Interviewer: What surface of the target does this nanobody cover?

Designer: The target is a bacterial HTH merR-type domain-containing protein. The nanobody covers its N-terminus, the adjoining helical surface, and neighboring strands with the loop between them. The structures and binding effects are all model predictions, and experiments might show otherwise.

Interviewer: The target sequence is: MYAGGVLKRINGLTYDRLTYFVRAGYVRPKKIKRESLYYNDFSEEDVQLIKRAWRFISHHNVRTRAAFKRARKEGEDKQLSLNLR

The starting nanobody, numbered sequentially rather than by an antibody scheme, is: EVQLVESGGGLVRAGGSLRLSCAASLRTSRLIINAMGWFRQDPGKEREFVAAIMWYGDGTSYPDSVKGRFTISKDNARNAVYLQMNNLKPEDTAVYYCAVIVDNFVLDKVFTYWGQGTQVTVSS

What does T112D do in the binder's CDR3?

Designer: T112 hydrogen-bonds to target R34 and rests against target E35. The calculation strongly disfavors the substitution and gives no reliable pose. Added negative charge near E35 may be hard to accommodate in this sequence.

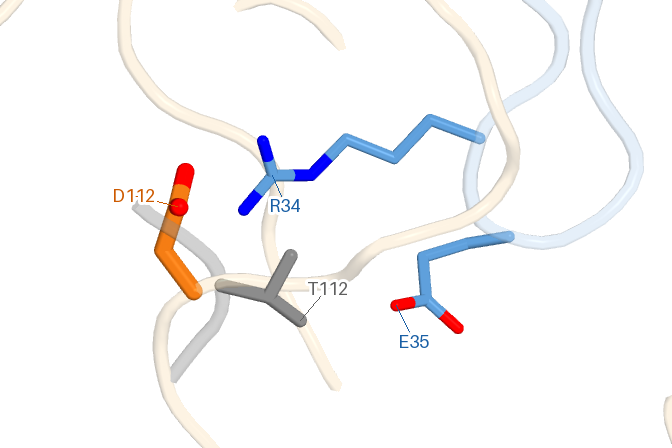
T112D laid onto the parent's pose, with the old side chain gray, the new one orange, and target R34 and E35 blue. These views use one predicted model apiece and draw its polar contacts as dashes; some don't hold up in repeat predictions, and the text doesn't count them.

Interviewer: And F105V, in the same loop?

Designer: F105 lies against G5 and K8 of the target helix. Valine is favored and enters the parent sequence. It keeps both contacts and adds target M1, so a compact side chain may fit this spot better.

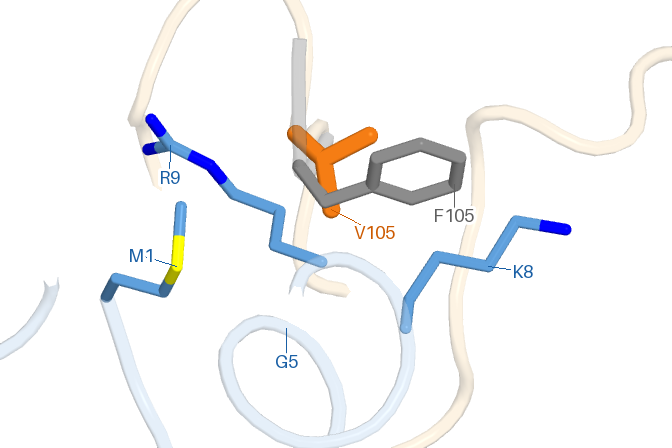
F105V with target M1, G5, K8 and R9.

Interviewer: What about V110P?

Designer: Binder V110 touches target Y2 and R34, and its backbone hydrogen-bonds to R34. Proline is heavily disfavored, leaving the binder's placement uncertain. It lacks an amide hydrogen and restricts the backbone, either of which could disrupt that bond.

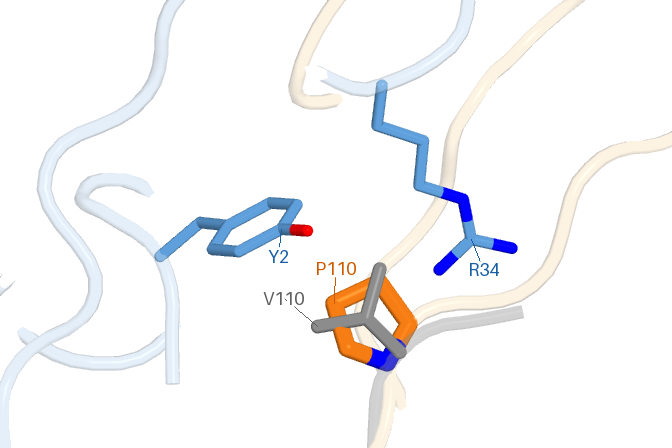
V110P with target Y2 and R34.

Interviewer: How does T112D fare with V105 present?

Designer: The threonine still contacts target R34 and E35, and its replacement is again strongly disfavored. No dependable pose emerges, so V105 alone does not make the added acid acceptable.

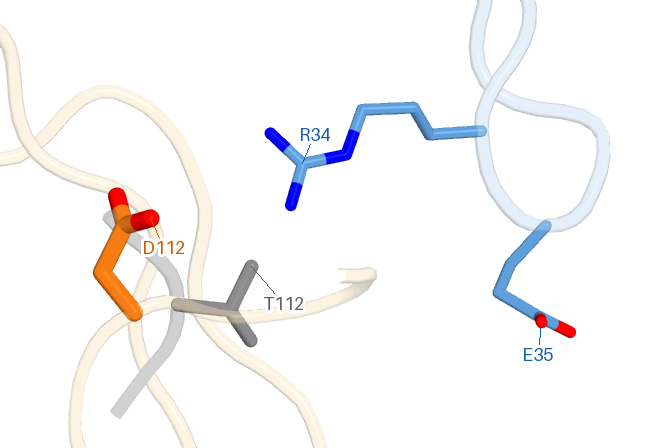
T112D with target R34 and E35.

Interviewer: What happens with Y56N in CDR2?

Designer: Y56 sits against target G4, L7 and Y15, all in helices. This design is disfavored by a wide margin, with no convincing complex. Asparagine is probably too small and polar to cover that largely hydrophobic patch.

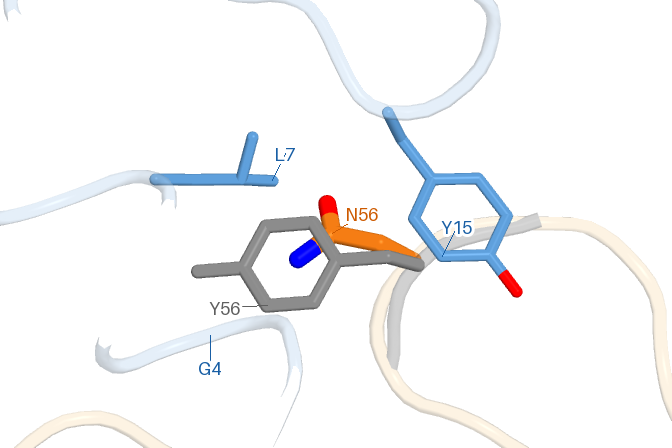
Y56N laid onto the parent's pose, with target G4, L7 and Y15.

Interviewer: And D103M in CDR3?

Designer: D103 touches target M1, Y2 and G5, hydrogen-bonding to the backbone of the latter two. The calculation strongly disfavors methionine and cannot place the binder reliably. The likely cost is the carboxylate, a good acceptor for backbone amide hydrogens.

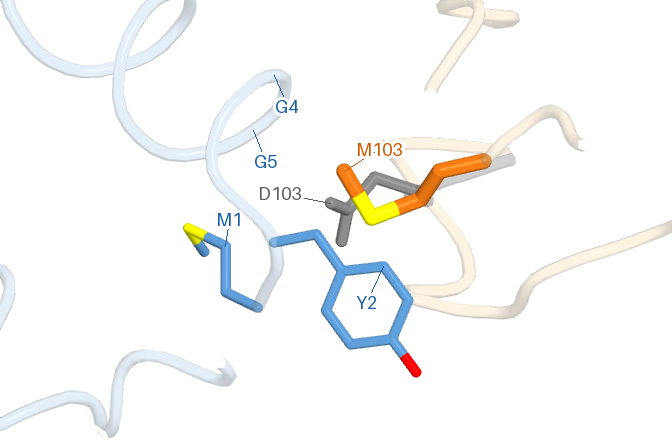
D103M with target M1, Y2, G4 and G5.

Interviewer: What does I101F do?

Designer: I101, also in CDR3, nestles among target Y2, R34, E35 and Y39. Phenylalanine is heavily disfavored, and the pose is unresolved. A rigid ring may be too bulky for this space.

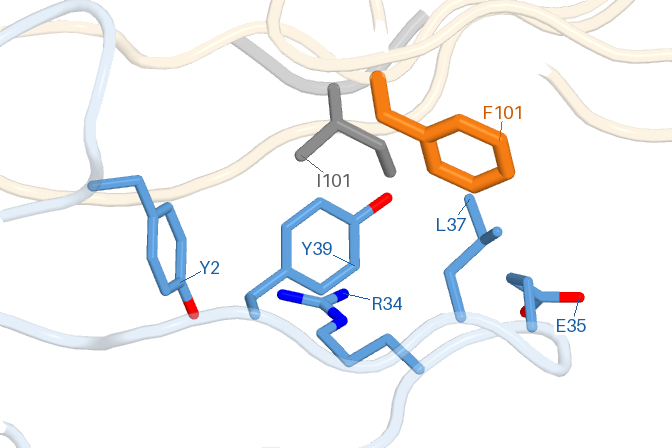
I101F with target Y2, R34, E35, L37 and Y39.

Interviewer: How about D103E?

Designer: This replaces the aspartate bonded to the backbone of target Y2 and G5. It is strongly disfavored, with no trustworthy pose. Glutamate keeps the charge but is one carbon longer, which suggests that reach matters here.

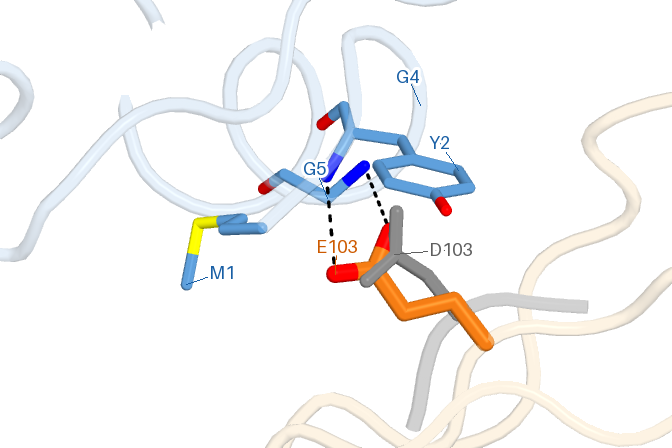
D103E with target M1, Y2, G4 and G5.

Interviewer: And M54W in CDR2?

Designer: M54 lies on the target's strand residues L37 and Y39. The calculation is about neutral, so the parent sequence keeps methionine. Tryptophan holds both contacts and hydrogen-bonds to the backbone of target Y38, while binder I101 loses target R34. The gain and loss may cancel.

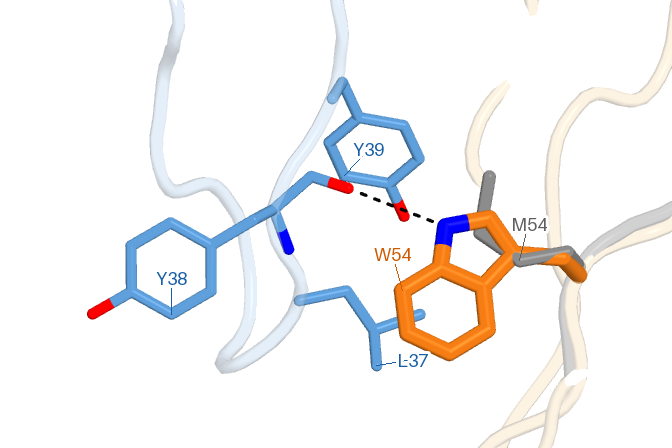
M54W with target L37, Y38 and Y39.

Interviewer: What about S61H, also in CDR2?

Designer: S61 only grazes target S36 and L37. Histidine makes little difference and is not carried forward. It settles against L37 as binder M54 loses that contact, apparently an even trade.

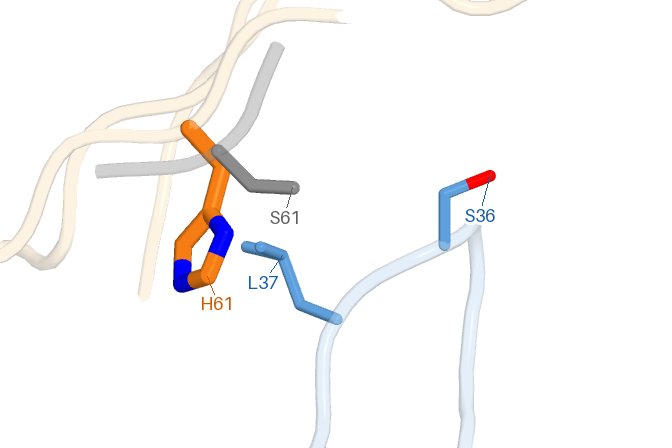
S61H with target S36 and L37.

Interviewer: What happens with D108S in CDR3?

Designer: D108 sits near target E44, another negative charge. The calculation favors serine, which joins V105 in the parent sequence. S108 hydrogen-bonds to target R9, and both that bond and relief from repulsion plausibly contribute.

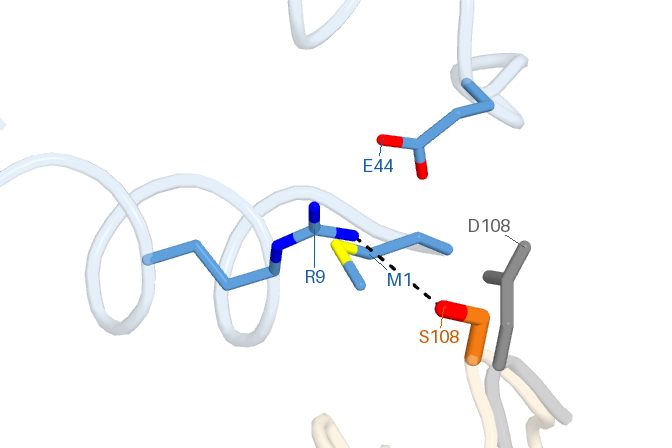
D108S with target M1, R9 and E44.

Interviewer: And V110A?

Designer: The binder's valine rests against target Y2 and R34. Alanine is disfavored. It keeps the Y2 contact and the backbone hydrogen bond to R34 but no longer packs against that arginine, suggesting that side-chain bulk also counts.

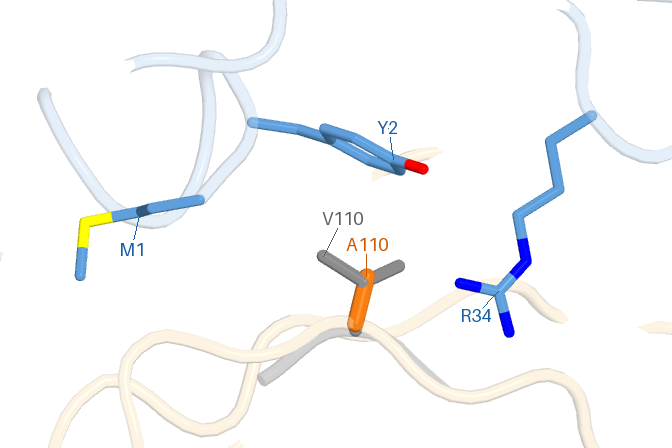
V110A with target M1, Y2 and R34.

Interviewer: How does I101F fare with S108 present?

Designer: I101 still touches target Y2, R34, E35 and Y39, and phenylalanine is again strongly disfavored. Of those neighbors, the ring retains only R34. Binder S61 gains target S36 and L37, but binder F49 loses S36, and D103 loses its packing against target Y2 and its bond to G5. The ring seems to shift the wider interface.

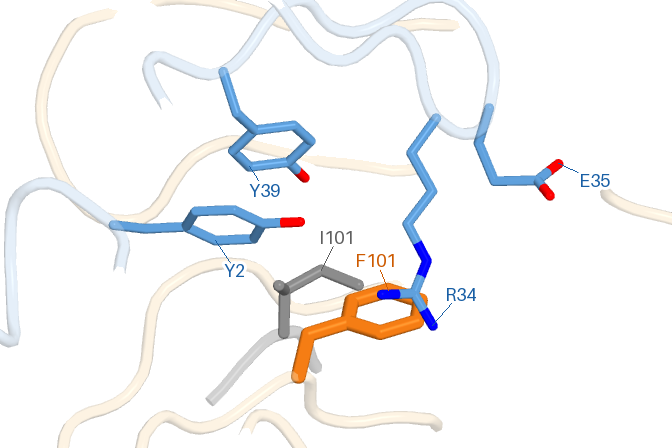
I101F with target Y2, R34, E35 and Y39.

Interviewer: What about A35P in CDR1?

Designer: A35 touches target Y39. The calculation heavily disfavors proline and finds no reliable arrangement. Proline may distort the backbone beside binder N34, which also contacts the target.

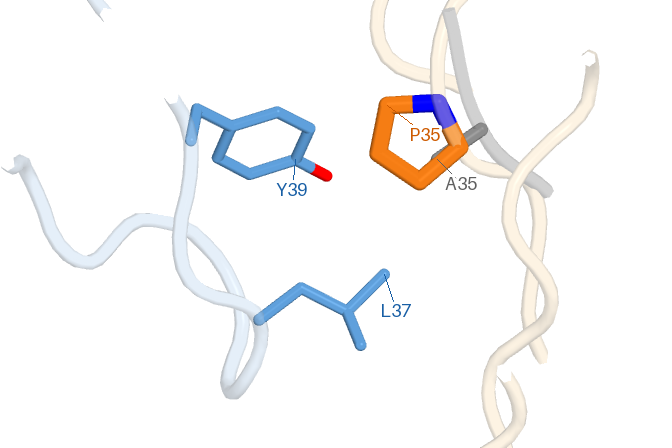
A35P laid onto the parent's pose, with target L37 and Y39.

Interviewer: How does T112D fare with V105 and S108 present?

Designer: T112 still bonds to target R34 and touches E35. This time aspartate is favored, and it enters the parent sequence. It forms a salt bridge with R34. Binder F49 moves from target S36 to E35, and binder S61 bonds to the E35 backbone and touches L37. Binder A52 loses L37, and I101 loses E35.

Only D108S separates this design from the previous one carrying D112. Perhaps CDR3 can accommodate the new acid only once the one at 108 is gone.

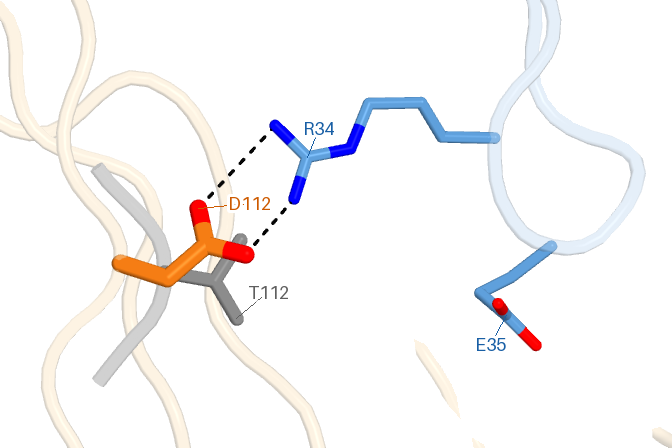
T112D with target R34 and E35.

Interviewer: And V110A on this parent sequence?

Designer: V110 now touches just target Y2. Alanine is strongly disfavored. It loses Y2 and merely brushes R34. Binder A52 regains target L37, but D103 no longer packs against target G5, and V105 loses G5 and K8. Valine may help seat the whole loop.

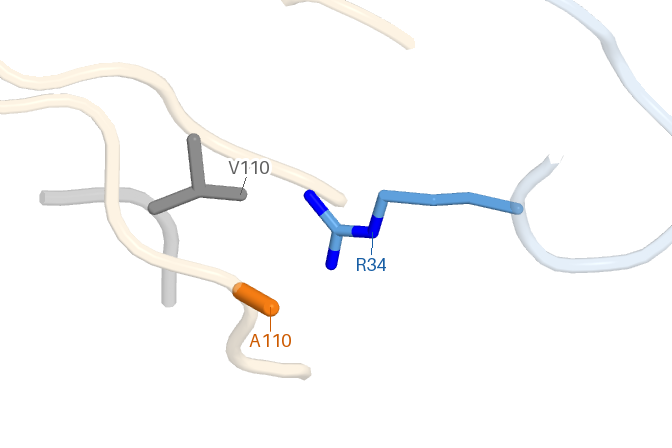
V110A with target R34, the old binder laid onto the new pose.

Interviewer: What does D103S do?

Designer: Binder D103 touches target M1 and G5 and bonds to the backbone of Y2 and G5. Serine is heavily disfavored, with no credible pose. Together with methionine and glutamate, this suggests that the site needs both aspartate's length and its carboxylate.

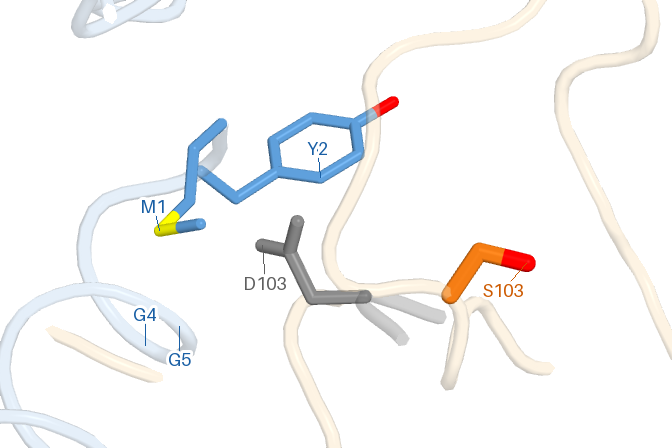
D103S with target M1, Y2, G4 and G5.

Interviewer: Which design comes out best overall?

Designer: F105V+D108S+T112D, which the calculation strongly favors over the start, with a confidently predicted interface. Its sequence is: EVQLVESGGGLVRAGGSLRLSCAASLRTSRLIINAMGWFRQDPGKEREFVAAIMWYGDGTSYPDSVKGRFTISKDNARNAVYLQMNNLKPEDTAVYYCAVIVDNVVLSKVFDYWGQGTQVTVSS

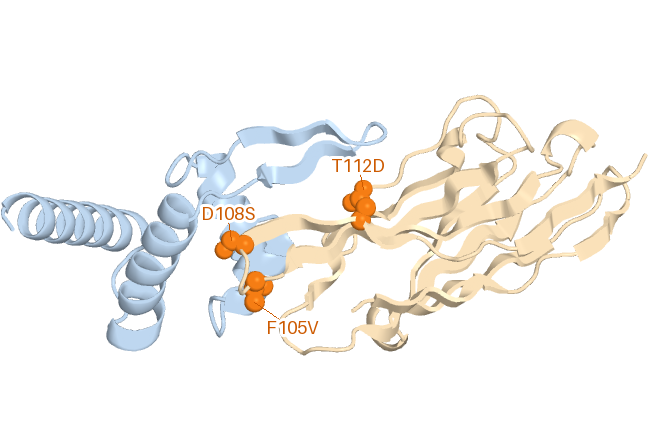
The final complex, with the target pale blue, the binder pale orange, and the F105V+D108S+T112D side chains as orange spheres.

Interviewer: So what does this target want from a binder?

Designer: The predictions favor a closely fitted CDR3: aspartate at 103 for the target's N-terminal backbone, isoleucine at 101 and valine at 110 against target Y2, and a compact valine at 105 on the helix. They prefer a neutral serine at 108, which bonds to target R9 and E44 in the final design. With that serine present, they favor aspartate at 112 opposite target R34. In CDR2, they favor keeping tyrosine at 56 over the hydrophobic patch, while the larger residues tried at 54 and 61 bring no clear gain.

They argue against proline at 35 or 110, phenylalanine at 101, shrinking 56 or 110, replacing D103, and carrying acids at both 108 and 112.